Designing a nanobody against a Clostridium electron transfer flavoprotein subunit alpha/FixB family protein

Target sequence: NSNITVRSVVNKEKEHSISEADVLVVAGRGVKSEKDMNMIRELANLLGGEVAVTRPLIESGWEDASKQVGLSGRTTRAKLIITCGVSGAVQFTAGMNNSDYIFAINKDDKAPIFKVAHYGIVGDIYEIIPKLIQKIKENG

Starting nanobody, numbered sequentially like the target: EVQLVESGGGLVQAGGSLGLSCSASGLISDTVIMGWYRQAPGKQREFVARIFRDGFTSYADTVKGRFTISRDNAKNTVYLQMNSLKPEDTAVYYCSSLEPDLSYYWGQGTLVTVSS

Predicted complex (target, then binder):
Amino acid sequence: NSNITVRSVVNKEKEHSISEADVLVVAGRGVKSEKDMNMIRELANLLGGEVAVTRPLIESGWEDASKQVGLSGRTTRAKLIITCGVSGAVQFTAGMNNSDYIFAINKDDKAPIFKVAHYGIVGDIYEIIPKLIQKIKENG
Amino acid sequence: EVQLVESGGGLVQAGGSLGLSCSASGLISDTVIMGWYRQAPGKQREFVARIFRDGFTSYADTVKGRFTISRDNAKNTVYLQMNSLKPEDTAVYYCSSLEPDLSYYWGQGTLVTVSS
Repeated sequence: NSNITVRSVVNKEKEHSISEADVLVVAGRGVKSEKDMNMIRELANLLGGEVAVTRPLIESGWEDASKQVGLSGRTTRAKLIITCGVSGAVQFTAGMNNSDYIFAINKDDKAPIFKVAHYGIVGDIYEIIPKLIQKIKENG
Repeated sequence: EVQLVESGGGLVQAGGSLGLSCSASGLISDTVIMGWYRQAPGKQREFVARIFRDGFTSYADTVKGRFTISRDNAKNTVYLQMNSLKPEDTAVYYCSSLEPDLSYYWGQGTLVTVSS
């Protein structure tokens, strides 16, 4: 009995499901290399949230399939989602049910993600994300 | 400009309770999230609790059931009620805010010491 529940709800720290997270930082095709995922992971950690990715990043092997959000991946109930270089195709947005605060960062002002995001910043994730990380780390 | 000022820190015995408050000033009417982080000596600052503009709250696993965050939008103040305190809760507690343009602000912190 206990062997089946080793990963009980009380102790899921290493394998947190993105479907249970209140805050997600989502990487999409705008993230150009696997090493660049380090800033995504750092931002998620600083915000007390989890990393999620779109399908192209799963296909590149950069993250485990359990972190995919979208029609073919997991549905999220996160209250806050920050999307980083995500286009926002219909397949992606289908996985974002019940999200109330979507902040989208994409360099393409015509990206479909801006049609569903509550707040949008048209800009380069490589400029914006490091500045946000620095601000979160500053003592006020 | 946004300014955050915490108060309410102090010394409390394990099992006790303490309430923190954070007064915000500046242009924060559209603030998305206010919250609390804490930093113990020698450790990185860690998330404790947050409250969204619409009243939705979320908590770090280590404080769920013991801490309650709330906000009074009319006073631009966020509160953290901390119950059943443990020595592990000893830290400087920082108020924070996230603005719609992703600007992130901190208060100067208030020390909470929980003695055994």

All structures and binding outcomes described here are computed predictions, not measurements.

1. The first round changes binder phenylalanine 52 to arginine and serine 58 to leucine, both in CDR2. Phe52 rests against target Lys79, Leu80 and Tyr101, and Ser58 against Asp22. Relative to the reference (the best design so far, here the starting one), the pair is predicted to bind far worse and is dropped. No reliable bound arrangement emerges. Arginine may be repelled by target Lys79, but the effects of the two replacements cannot be separated.

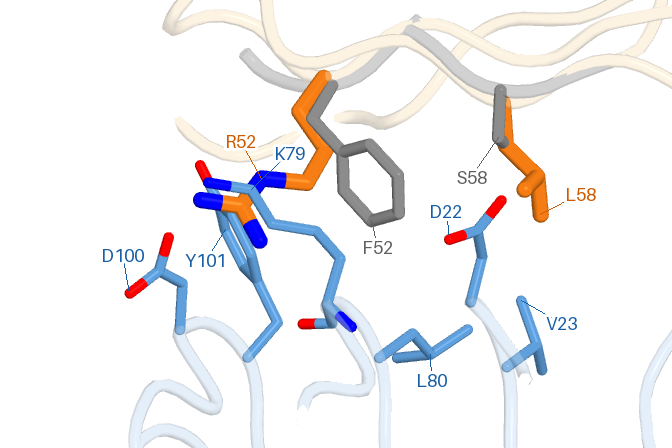
Phenylalanine 52 to arginine and serine 58 to leucine, overlaid on the earlier pose near target Asp22, Lys79 and Tyr101, with old side chains gray, new ones orange and target residues blue. The close-ups each come from a single predicted structure, whose polar contacts are dashed; only those that persist from model to model count as bonds in the text.

2. In CDR1, Val32 touches target Tyr101 and Tyr119. Changing valine 32 to isoleucine is expected to leave affinity about the same, so valine stays. Isoleucine also reaches target Phe103, while binder Arg50 and Arg53 gain contacts, apparently without net benefit.

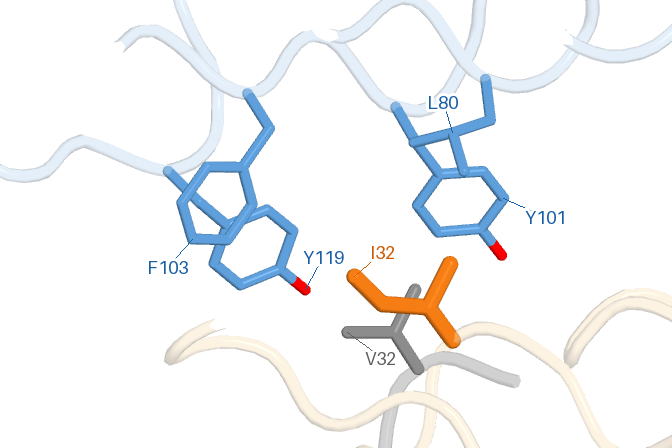
Valine 32 to isoleucine, near target Tyr101, Phe103 and Tyr119.

3. The binder is altered from phenylalanine 52 to valine, removing the ring that meets target Lys79, Leu80 and Tyr101. Its predicted grip loosens, and the reference stands. The variant cannot be placed with confidence; valine is plausibly too small to cover this patch.

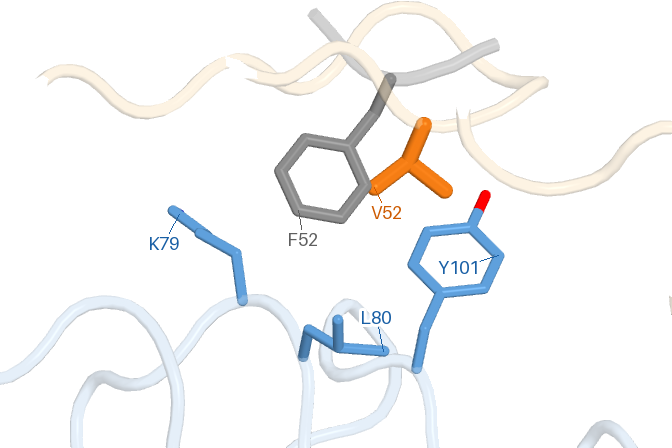
Phenylalanine 52 to valine, near target Lys79, Leu80 and Tyr101.

4. This round combines aspartate 30 to glycine in CDR1 with leucine 102 to tyrosine in CDR3. Asp30 has no lasting contact, whereas Leu102 nestles among target Phe103, Ile105, Ile121 and Leu132. Carrying both replacements, the binder is predicted to attach far less firmly, and neither is kept. Its placement is uncertain. Tyrosine may be too bulky or polar for that hydrophobic pocket, though glycine could also unsettle CDR1.

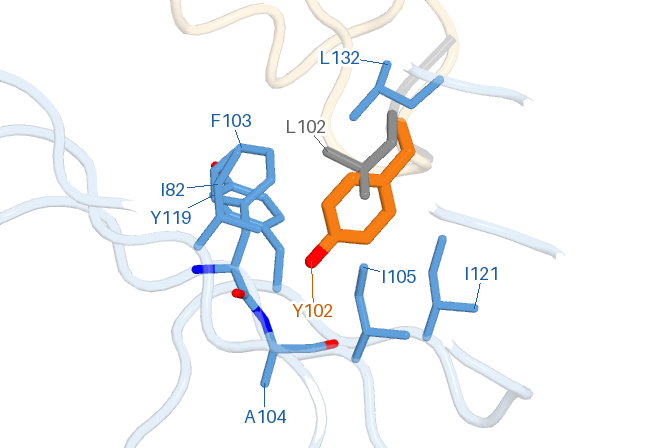
Leucine 102 to tyrosine, near target Phe103, Ile105, Ile121 and Leu132.

5. Next comes binder aspartate 30 to tyrosine, at a position with no steady partner on the target. Relative to the reference, the variant is predicted to bind about the same and is set aside. Tyrosine finds no partner either, which may explain the tolerance, although binder Phe47 loses touch with target Gly48.

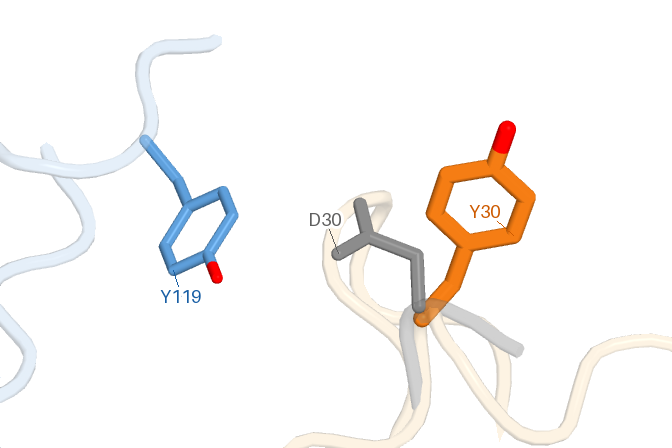
Aspartate 30 to tyrosine, shown with target Tyr119.

6. In CDR3, Tyr104 lies against Leu132 and Ile136 of a target helix. Changing tyrosine 104 to phenylalanine is expected to raise affinity, and this design becomes the reference. Phe104 retains only the Ile136 contact, so contacts alone do not explain the gain. Perhaps this greasy surface prefers a ring with no hydroxyl to strip of water.

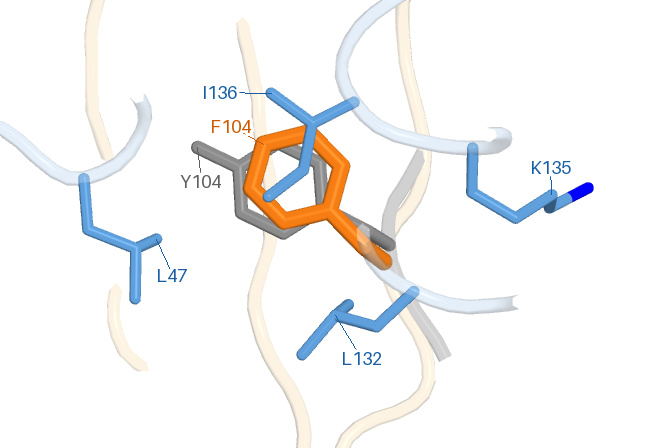
Tyrosine 104 to phenylalanine, near target Leu47, Leu132 and Ile136.

7. The binder is altered from proline 100 to arginine, where CDR3 leans on target Tyr119. Its modelled grip is about as it was, and proline stays. Arginine still meets Tyr119, which may be why little changes, and binder Val32 picks up contacts with target Tyr101 and Phe103.

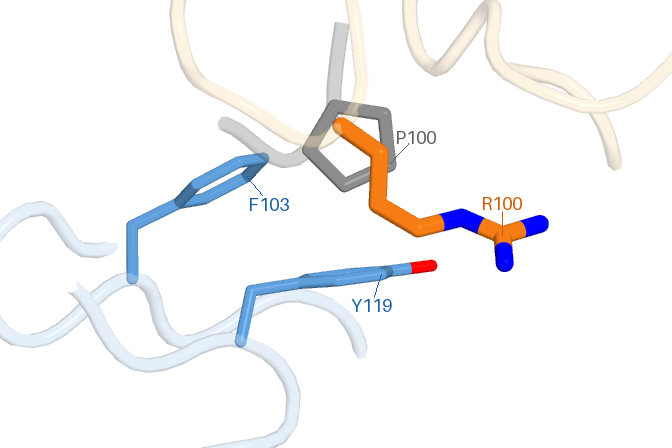
Proline 100 to arginine, near target Phe103 and Tyr119.

8. Leu98 in CDR3 only grazes target Leu80. Carrying the replacement leucine 98 to alanine, the binder is predicted to attach far less firmly, so the reference stands. Alanine makes no persistent contact. Losing so faint a touch hardly explains so large an effect; a bulky side chain here may also support the loop's shape.

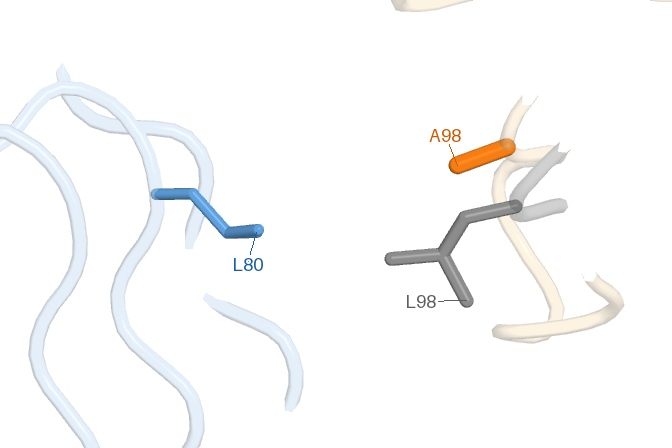
Leucine 98 to alanine, shown with target Leu80.

9. Two CDR2 replacements come together: arginine 50 to glutamine and phenylalanine 56 to tryptophan. Arg50 touches target Val23 and hydrogen-bonds to the Leu47 backbone, while Phe56 meets target Asp22 and Lys79. Relative to the reference, the pair is predicted to bind far worse and is discarded. No dependable pose results. Glutamine may be too short to reach the backbone, or tryptophan may crowd its neighbors.

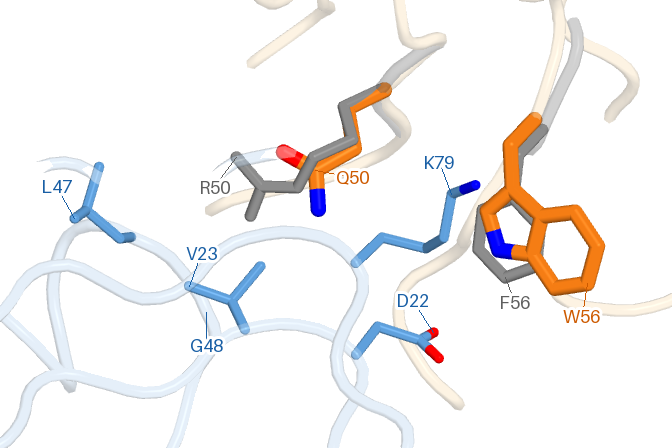
Arginine 50 to glutamine and phenylalanine 56 to tryptophan, overlaid on the earlier pose near target Asp22, Val23, Leu47 and Lys79.

10. Asp54 in CDR2 forms a salt bridge with target Lys79 but also sits near the target's like-charged Asp100. Changing aspartate 54 to tryptophan is expected to lower affinity sharply, and aspartate stays. The bound geometry becomes unclear. Losing the salt bridge and adding bulk probably outweigh any relief from repulsion.

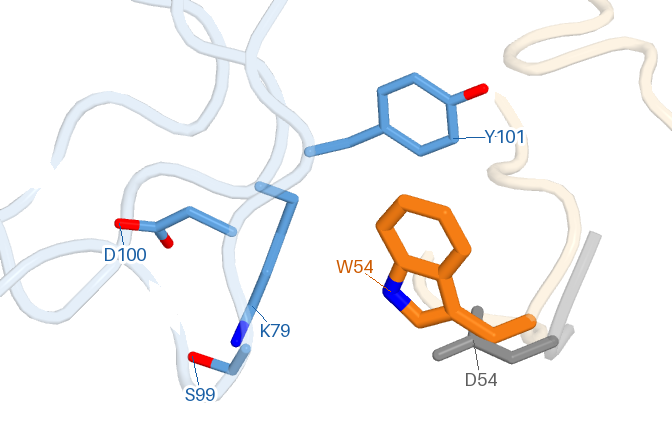
Aspartate 54 to tryptophan, near target Lys79 and Asp100.

11. The binder is altered from serine 58 to proline and from proline 100 to alanine. Ser58 hydrogen-bonds to target Asp22 in the reference, and Pro100 touches target Tyr119. The predicted grip loosens, and both replacements are dropped. Each new residue still touches its partner, and binder Val32 gains contact with target Tyr101, but the hydrogen bond is gone. That loss may matter, as may altered backbone flexibility at either site.

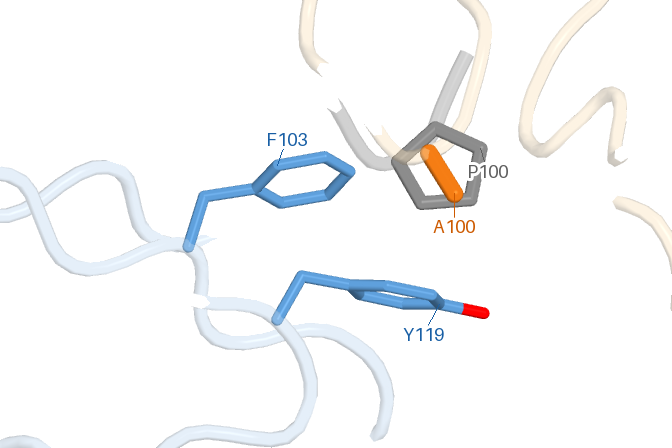
Proline 100 to alanine, near target Phe103 and Tyr119.

12. This round pairs binder arginine 50 to threonine with proline 100 to glycine. The arginine engages target Val23 and the Leu47 backbone, and the proline Tyr119. Carrying both, the binder is expected to attach less firmly, so the reference holds. Thr50 has no stable contact and Gly100 merely brushes target Phe103 and Tyr119. New contacts from binder Asp30 and Val32 seemingly fail to compensate, and either replacement could be responsible.

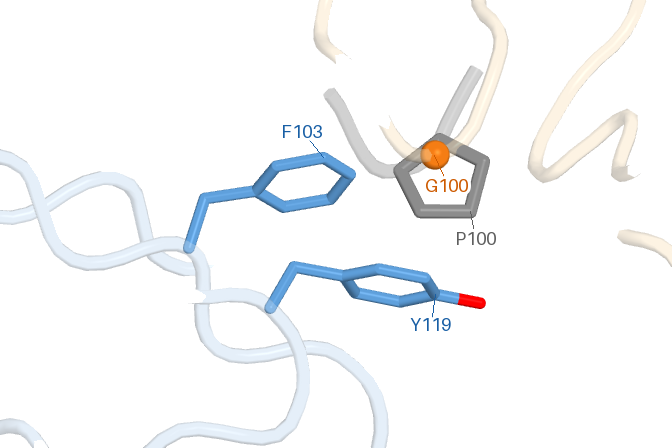
Proline 100 to glycine, near target Phe103 and Tyr119.

13. Binder Leu102 now sits among target Ile82, Phe103, Ile105 and Ile121. Relative to the reference, the leucine 102 to arginine variant is predicted to bind far worse and is rejected. It has no trustworthy pose, probably because burying a charge among hydrophobic side chains is costly.

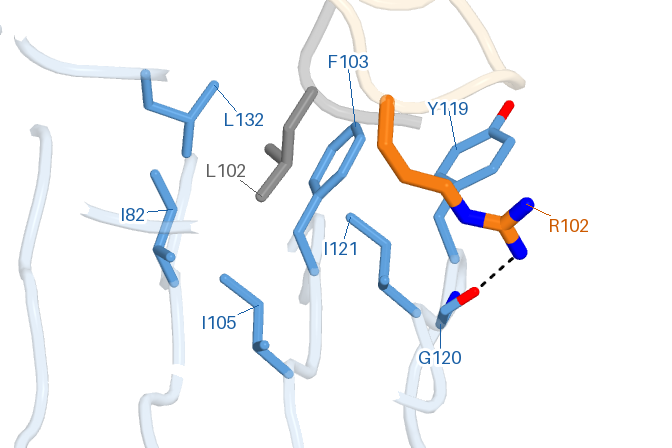
Leucine 102 to arginine, near target Ile82, Phe103, Ile105 and Ile121.

14. Binder Phe52 still covers target Lys79, Leu80 and Tyr101. Changing phenylalanine 52 to tryptophan is expected to raise affinity, giving a new reference. Trp52 keeps those contacts and also touches and hydrogen-bonds to target Asp22. The likely advantage is a broader ring with an NH donor that phenylalanine lacks.

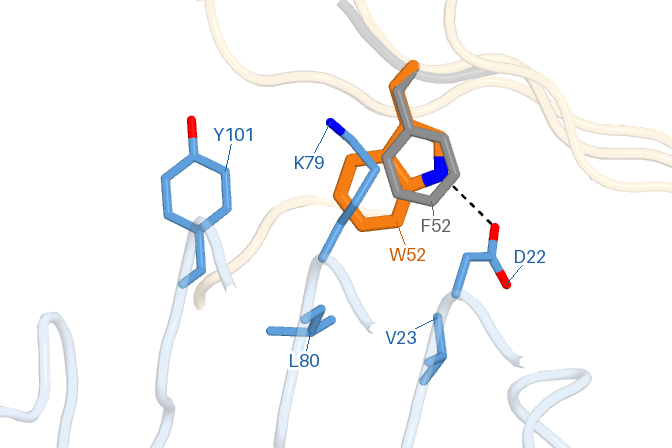
Phenylalanine 52 to tryptophan, with the old binder overlaid on the new pose near target Asp22, Lys79, Leu80 and Tyr101.

15. The binder's CDR3 is altered from leucine 102 to lysine and from tyrosine 105 to tryptophan. Leu102 contacts target Ile82, Phe103 and Leu132, while Tyr105 has no regular partner. The predicted grip loosens greatly, and neither replacement is kept. No convincing complex forms. Charge in the pocket is the likelier cause, given round 13, but tryptophan may contribute.

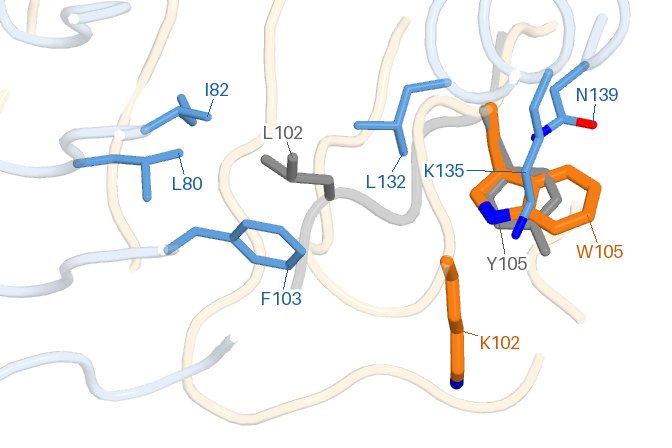
Leucine 102 to lysine and tyrosine 105 to tryptophan, overlaid on the earlier pose near target Ile82, Phe103 and Leu132.

16. This round joins binder phenylalanine 56 to lysine with leucine 98 to phenylalanine. Phe56 lies against target Asp22 and Lys79, while Leu98 skims Leu47 and Leu80. Carrying both, the binder is predicted to attach more firmly and becomes the reference. Lys56 keeps the Lys79 contact, and Phe98 settles onto Leu80. Binder Trp52 also reaches target Val23, and binder Asp61 hydrogen-bonds to target His16. Better filling at position 98 would fit round 8, but neither replacement is tested alone.

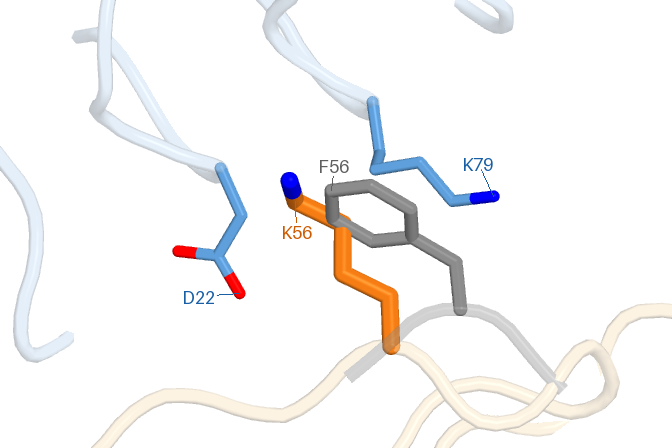
Phenylalanine 56 to lysine, near target Asp22 and Lys79.

The best design overall carries tyrosine 104 to phenylalanine, phenylalanine 52 to tryptophan, phenylalanine 56 to lysine and leucine 98 to phenylalanine. It is predicted to bind far better than the start, with a confidently modelled interface.

Final sequence: EVQLVESGGGLVQAGGSLGLSCSASGLISDTVIMGWYRQAPGKQREFVARIWRDGKTSYADTVKGRFTISRDNAKNTVYLQMNSLKPEDTAVYYCSSFEPDLSFYWGQGTLVTVSS

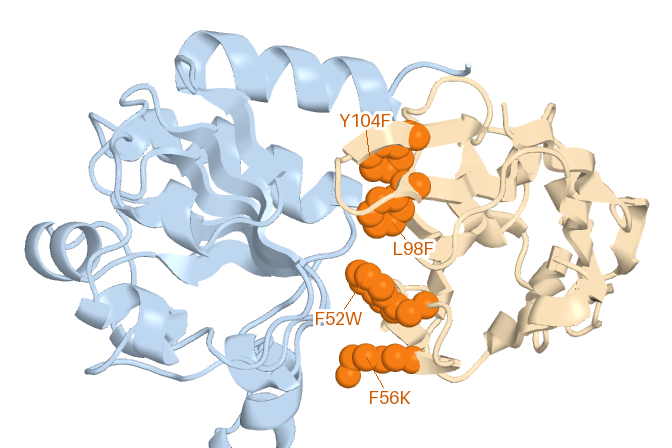
The whole final complex, with the target pale blue, the binder pale orange and side chains that differ from the start as orange spheres.

Against this target, the predictions favor hydrophobic CDR3 side chains: leucine at 102 against target Ile82, Phe103 and Leu132, phenylalanine at 104 against Leu47 and Ile136, and a large residue at 98 against Leu80. Phe98 is supported only together with Lys56. In CDR2, they favor tryptophan at 52 beside target Asp22 and Lys79, and aspartate at 54 to pair with Lys79. Binder Arg50 and Ser58, which both end up engaging target Asp22, seem worth keeping, though each is replaced only alongside another residue. Framework Tyr37, Arg45 and Trp106 hydrogen-bond to the target backbone and remain untested.

The predictions argue against positive charge at binder position 102, small side chains at 52 or 98, and tryptophan at 54. Tyrosine at 30, isoleucine at 32 and arginine at 100 are tolerated but bring no expected gain.